Interviewer: What chemical problem does this site pose for a binder?

Designer: The target is a glutaredoxin domain-containing protein from Bacteria candidate phyla. Its surface mixes acidic and polar side chains with hydrophobic ones and exposed loop backbone, so a nanobody must cover the greasy parts while satisfying their polar neighbors. All structures and outcomes here are model predictions, untested by experiment.

Interviewer: The target sequence is: MSKITIYSTATCGYCKMLKSYLQSKDIDYDEKHADQDQKLAEELYEKSGQLGVPFTIIEKEDGTVEKVLGFDRNKINSVLGIA

The starting nanobody is: QVQLVESGGGLVQAGGTLKLSCAASGSISDAEYMAWYRQAPGKQRELVASIFRSGVIVYADSVKGRFTISKDNAENTLYLRMNSLKPEDTAVYYCKANYYRGLDEYDYWGQGTQVTVSS

With residues numbered sequentially along each chain, not by an antibody scheme, how do they meet?

Designer: The binder's CDR2 lies against target Asp35 to Glu42, while its Tyr33, Leu47 and Phe52 gather around target Leu51. CDR3 reaches the region of target Cys12 and Tyr14.

Interviewer: The first trial is R101H, in CDR3. What happens?

Designer: It is predicted to be neutral. Neither arginine nor histidine holds a steady contact with the target, so the starting design remains the current lead.

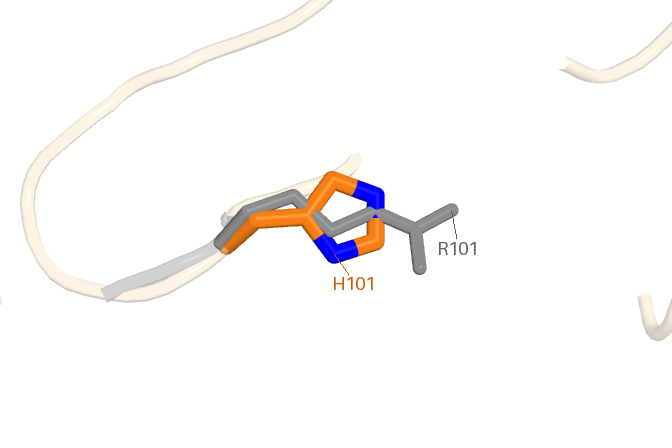
R101H has no target residue near enough to draw; close-ups show old side chains in gray, new ones in orange and target residues in blue. In every panel, a dashed line is a polar contact in that particular model; the description keeps to bonds found in a majority of the models.

Interviewer: What about its neighbor, with Y100L?

Designer: That outperforms the start in silico and becomes the current lead. Tyr100 rests on target Cys12 and hydrogen-bonds to the Val53 backbone, whereas leucine only grazes Thr11 and Cys12. Binder Glu32 also loses its hold on target Thr9. These losses don't explain the gain.

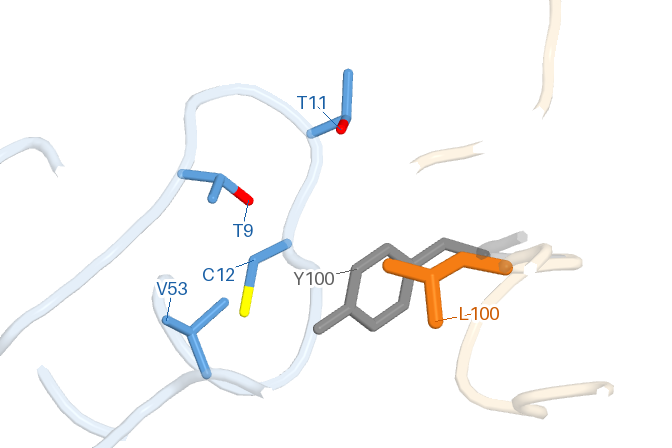
Y100L beside target Thr9, Thr11, Cys12 and Val53.

Interviewer: How do Y33F, S54Y and L100R fare together, one in each CDR?

Designer: Predicted affinity falls sharply, and the model finds no reliable pose. In the current lead, Tyr33 lies on target Leu51, Ser54 bonds to the Asp35 backbone, and Leu100 brushes Thr11 and Cys12. Removing a hydroxyl, adding bulk or adding charge could each be responsible.

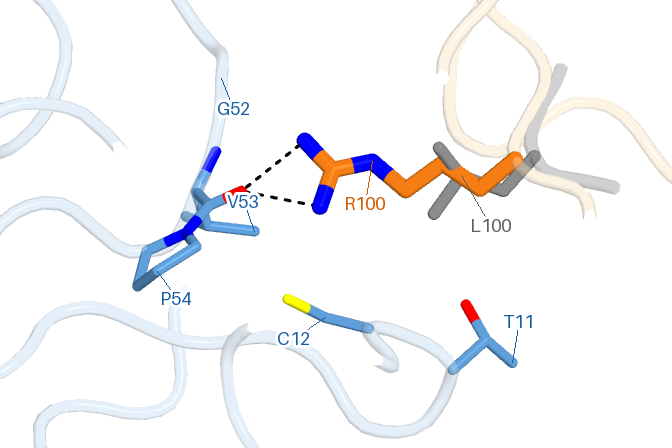
L100R with target Thr11, Cys12, Gly52, Val53 and Pro54.

Interviewer: And R101H, now alongside Leu100?

Designer: The calculation again shows no preference. Neither side chain engages the target steadily, and the current lead stays.

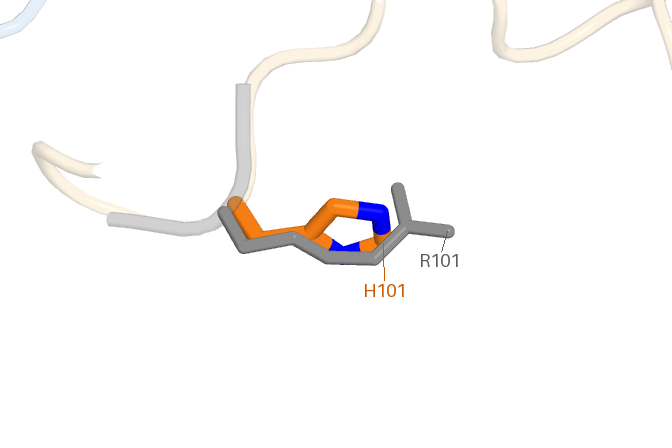
R101H, with no target residue within drawing range.

Interviewer: What comes of S50I with V56F, both in CDR2?

Designer: The pair is far less likely to bind, by the model, and has no dependable pose. Ser50 sits at the edge of target Leu51, and Val56 lies along Asp35 to Gln38. Both replacements are larger, so either might crowd the interface.

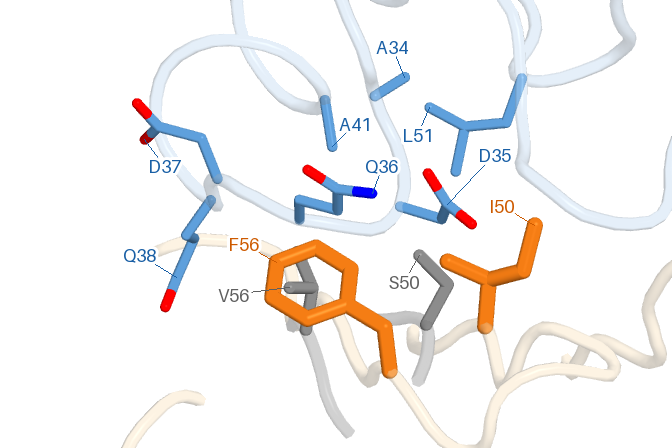
V56F and S50I near target Asp35 to Gln38, Ala41 and Leu51.

Interviewer: What does V56F do alone?

Designer: Predicted affinity rises, and it is carried forward. Phenylalanine covers the same target stretch as valine, presumably with a broader face, and the pose shifts. Binder Tyr33 gains a hydrogen bond to the target's Leu51 backbone and packs on Gly52, while binder Tyr37 meets target Tyr45. In exchange, binder Leu47 leaves Leu51 and Ser54 leaves Asp35. This implicates S50I in the previous trial, alone or in combination.

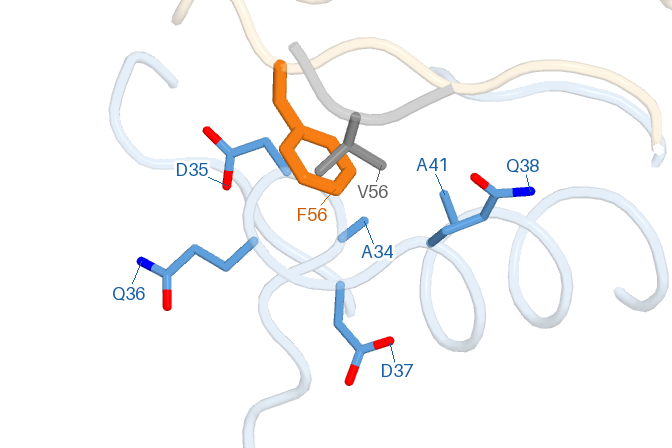
V56F against target Ala34 to Gln38 and Ala41.

Interviewer: Next come F56R, I57T and V58Y, consecutive CDR2 positions.

Designer: They are strongly disfavored by the calculation, with no credible pose. Phe56 covers target Asp35 to Gln38, Val58 packs on Gln38, and Ile57 skims it. Arginine might seem suited to the aspartates, but it gives up the ring's flat surface. No single substitution can be blamed.

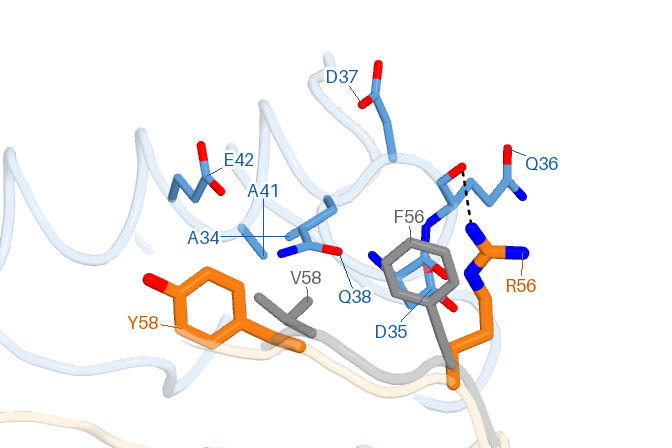
F56R and V58Y by target Asp35 to Gln38, Ala41 and Glu42.

Interviewer: How does R101H behave in the design carrying Phe56?

Designer: Here it underperforms badly in silico. Both residues only graze target Tyr14, so the contacts don't account for it. A substitution that is neutral in one background need not be in another.

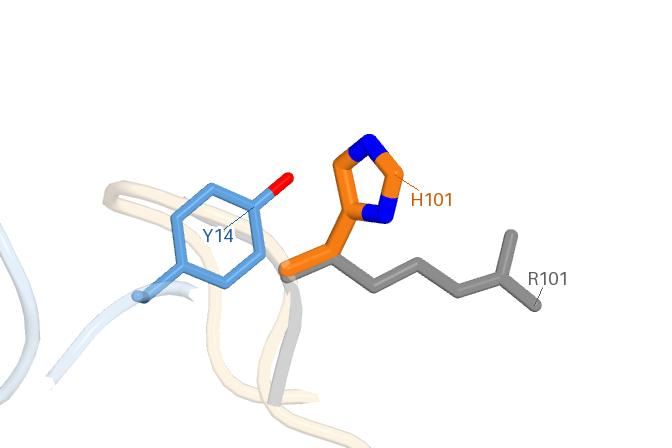
R101H near target Tyr14.

Interviewer: What of V58Y and Y59S in CDR2, with L100N in CDR3?

Designer: The set is predicted to be beneficial and becomes the current lead. Where Val58 meets only target Gln38, tyrosine extends along the helix to Ala41 and Glu42. Position 59 loses its backbone hydrogen bond to Gln38, and position 100 moves from target Val53 to Tyr14. Framework Leu47 regains target Leu51 and bonds through its backbone to Tyr45. Wider helix coverage plausibly helps, though the credit is shared.

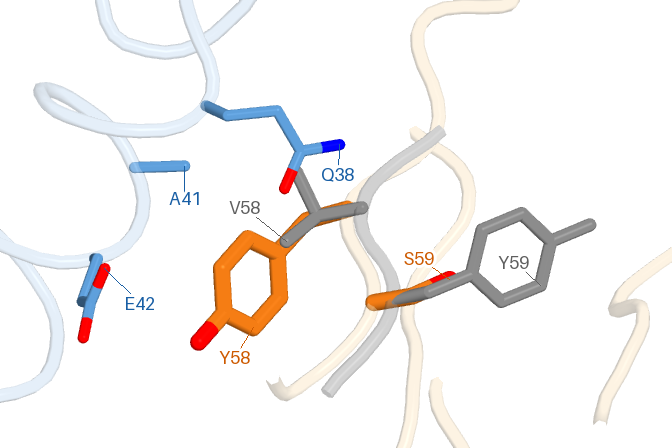
V58Y and Y59S with target Gln38, Ala41 and Glu42.

Interviewer: And F52E in CDR2, paired with L103N in CDR3?

Designer: Predicted affinity falls steeply, and no pose is trustworthy. Phe52 fits among target Thr9, Asp35, Ala41 and Leu51, while Leu103 leans on Asp72. Glutamate would bring negative charge beside Asp35 and remove hydrophobic contact, though L103N may contribute too.

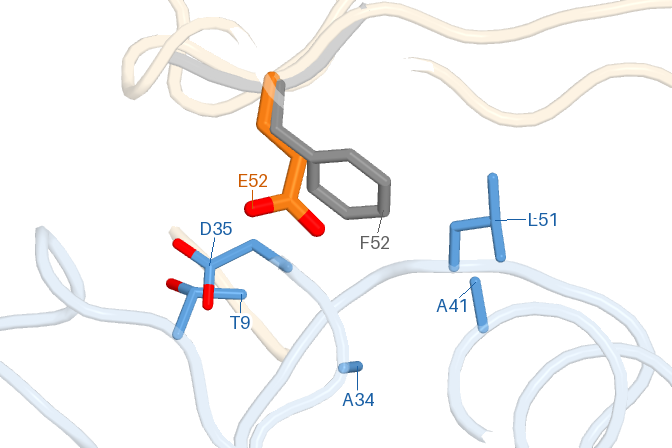
F52E, overlaid on the earlier design's pose, among target Thr9, Ala34, Asp35, Ala41 and Leu51.

Interviewer: How about Y33N in CDR1, with F52H?

Designer: That variant is much less likely to bind, by the model. Asn33 hardly reaches target Leu51, losing tyrosine's bond to that backbone and its contact with Gly52. His52 keeps only Asp35. Binder Glu32 gains a hydrogen bond to target Thr9, apparently poor compensation for uncovering Leu51.

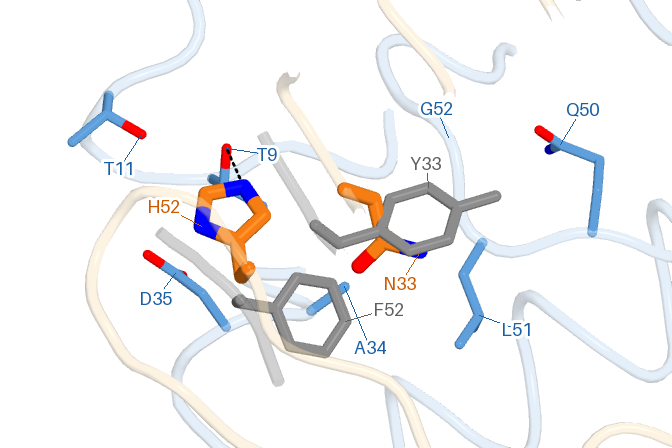
F52H and Y33N around target Thr9, Asp35, Leu51 and Gly52.

Interviewer: What does R101S do?

Designer: It performs about the same in silico, so arginine stays. In the current lead, Arg101 bonds to target Gln50 and packs on Gly52, Val53 and Leu69. Serine instead bonds to the Val53 backbone, while binder Leu47 loses its bond to target Tyr45 and Leu103 leaves Asp72. Those contacts seem dispensable or replaceable.

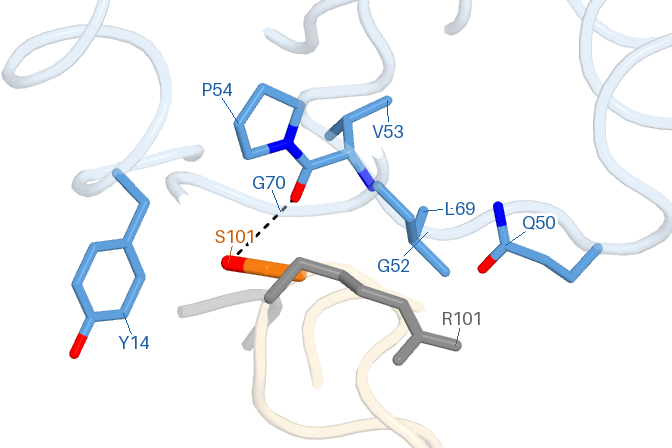
R101S near target Gln50, Gly52, Val53 and Leu69.

Interviewer: Further along CDR3, what about E105M and Y106L?

Designer: The calculation favors them, and both are carried forward. Glu105 has no steady partner, but methionine settles onto target Gly52, Val53 and Leu69, a nonpolar patch that suits a flexible, uncharged side chain. Position 106 has no stable contact before or after. Met105 is the likelier contributor, although it isn't tested alone.

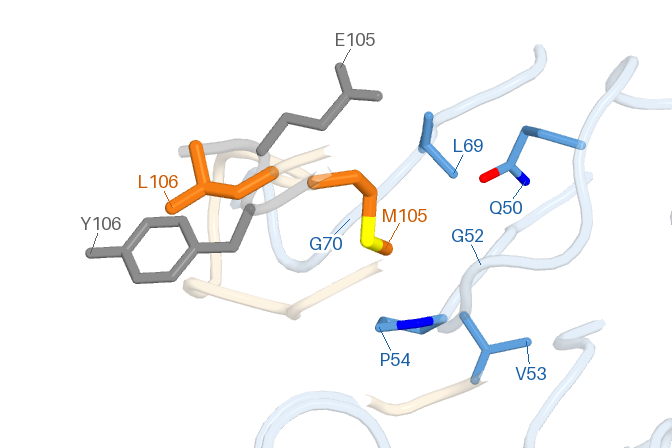
E105M and Y106L with target Gly52, Val53 and Leu69.

Interviewer: And Y33L by itself?

Designer: It is predicted to be deleterious. Leucine still packs on target Leu51 but lacks tyrosine's backbone hydrogen bond and Gly52 contact, and binder Phe52 loses target Ala41. Hydrophobicity alone seems insufficient; tyrosine's reach and hydroxyl probably matter.

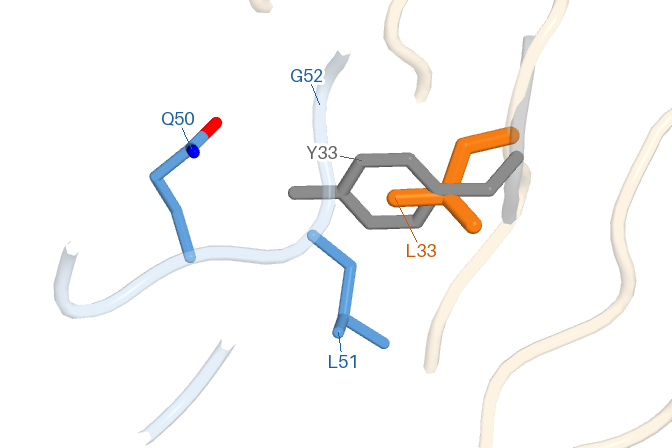
Y33L beside target Gln50, Leu51 and Gly52.

Interviewer: What follows from E32N in CDR1, with N98D and N100G in CDR3?

Designer: They underperform by a wide margin in silico. Glu32's bond to target Thr11 disappears, as do Asn98's light touch on Gly52 and Asn100's hold on Tyr14 and the Val53 backbone. Binder Gly102 also loses its backbone bond to target Phe71, and Met105 leaves Gly52 and Val53. CDR3 may be loosening, but the cause isn't isolated.

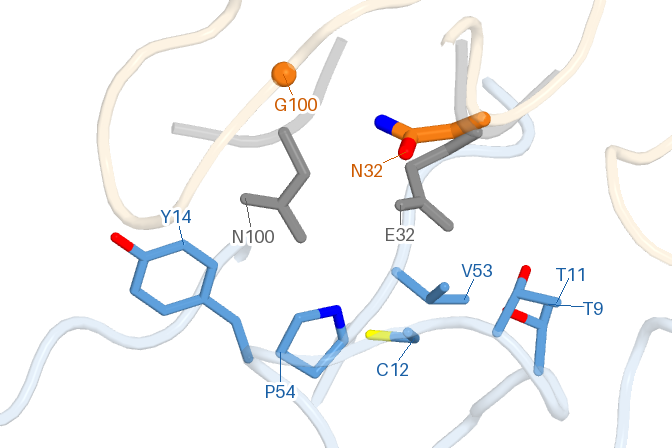
N100G and E32N near target Thr11, Cys12, Tyr14 and Val53.

Interviewer: How do F52L and R53Q fare in CDR2?

Designer: Predicted affinity falls a long way. Leu52 retains target Asp35 but loses Thr9, Ala41 and Leu51, and Gln53 only brushes Thr11, where arginine packs. Hydrogen bonds from binder Glu32 to Thr11 and Ser54 to Asp35 also go.

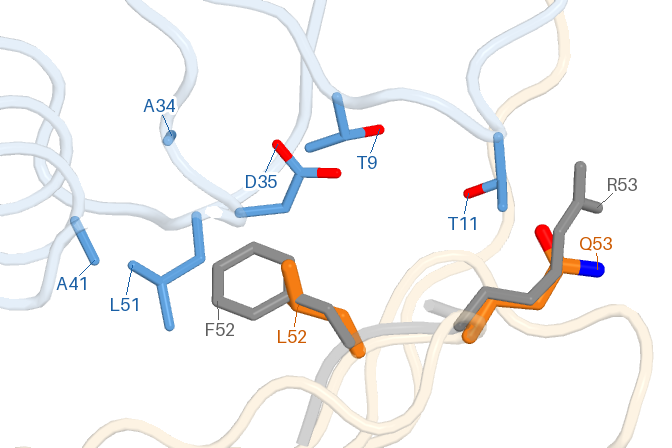
F52L and R53Q among target Thr9, Thr11, Asp35, Ala41 and Leu51.

Interviewer: And F52L without R53Q?

Designer: It too is heavily disfavored by the calculation. Leucine again keeps only Asp35, and the same neighboring hydrogen bonds vanish. This substitution suffices for a large loss, probably because leucine cannot span the space the ring fills.

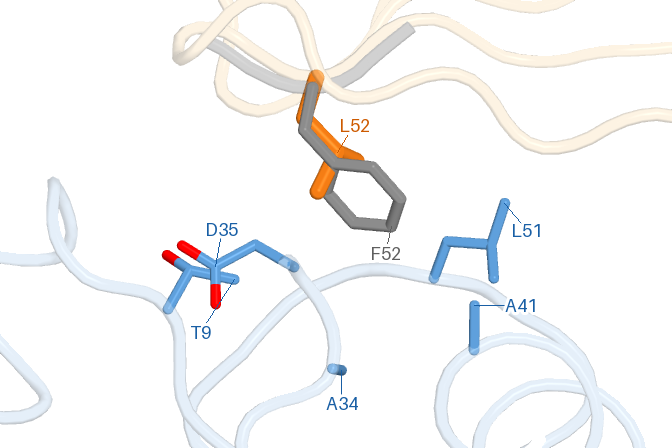
F52L with target Thr9, Ala34, Asp35, Ala41 and Leu51.

Interviewer: What about F52I, with G102D in CDR3?

Designer: The pair is predicted to be strongly deleterious. Isoleucine reaches target Thr9 and Asp35 but misses Ala41 and Leu51, and the Glu32 and Ser54 bonds break again. Position 102 trades its backbone bond with target Phe71 for one to Tyr14, while Leu103 moves from Asp72 to Tyr14 and Phe71. Either substitution could be costly.

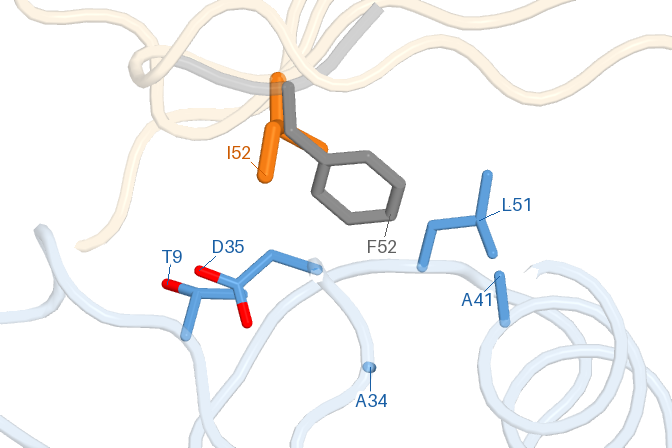
F52I beside target Thr9, Ala34, Asp35, Ala41 and Leu51.

Interviewer: And F52K?

Designer: By the model, it is far less likely to bind. Lysine touches target Thr9 and bonds to the Leu51 backbone, but forms no salt bridge with Asp35 and gives up the ring's other packing. Binder Glu32 and Arg53 lose target Thr11, and Ser54 loses its bond to Asp35. Shape appears to matter more here than opposite charge.

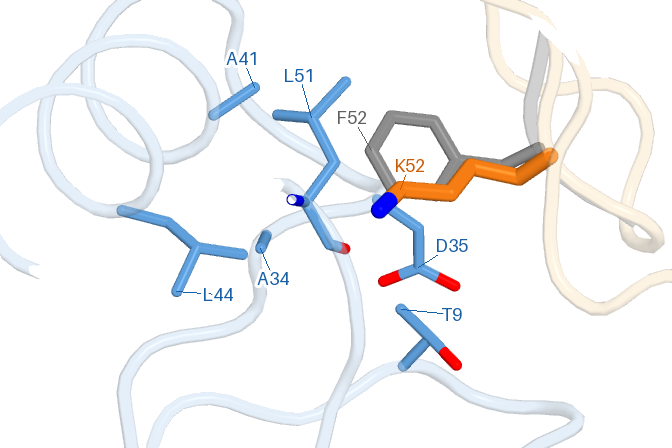
F52K among target Thr9, Asp35, Ala41, Leu44 and Leu51.

Interviewer: Which design is best overall?

Designer: The one carrying V56F, V58Y, Y59S, Y100N, E105M and Y106L. It far outperforms the start in silico, with a confidently predicted interface. Its sequence is: QVQLVESGGGLVQAGGTLKLSCAASGSISDAEYMAWYRQAPGKQRELVASIFRSGFIYSADSVKGRFTISKDNAENTLYLRMNSLKPEDTAVYYCKANYNRGLDMLDYWGQGTQVTVSS

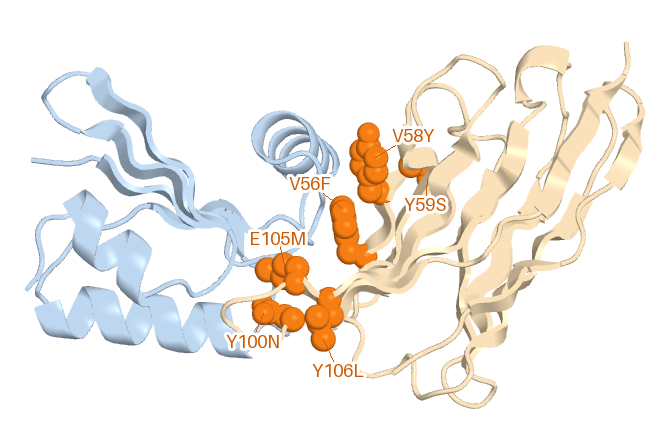
The final complex, with the target in pale blue, the binder in pale orange and side chains that differ from the start as orange spheres.

Interviewer: So what does this target want from a binder?

Designer: The predictions favor aromatic coverage from CDR1 and CDR2. Phe52 spans target Thr9, Asp35, Ala41 and Leu51, and Tyr33 both packs on Leu51 and bonds to its backbone. Phe56 covers Asp35 to Gln38, with Tyr58 continuing along the helix, though its benefit is seen only in combination.

Around those rings, the favored design places hydrogen-bonding residues: Glu32 for target Thr11, Ser54 for Asp35, and Asn100 and Gly102 for the backbones of Val53 and Phe71. Hydrophobic Leu47 and Met105 cover the target's Tyr45 and Leu69 regions. Binder Asp61 remains close to target Glu42, a possible repulsion left untested.

The predictions argue against smaller or charged residues at binder position 52, losing tyrosine at 33 and, less directly, bulk at 50. Position 101 depends on context, so any substitution there needs checking in the design that will carry it.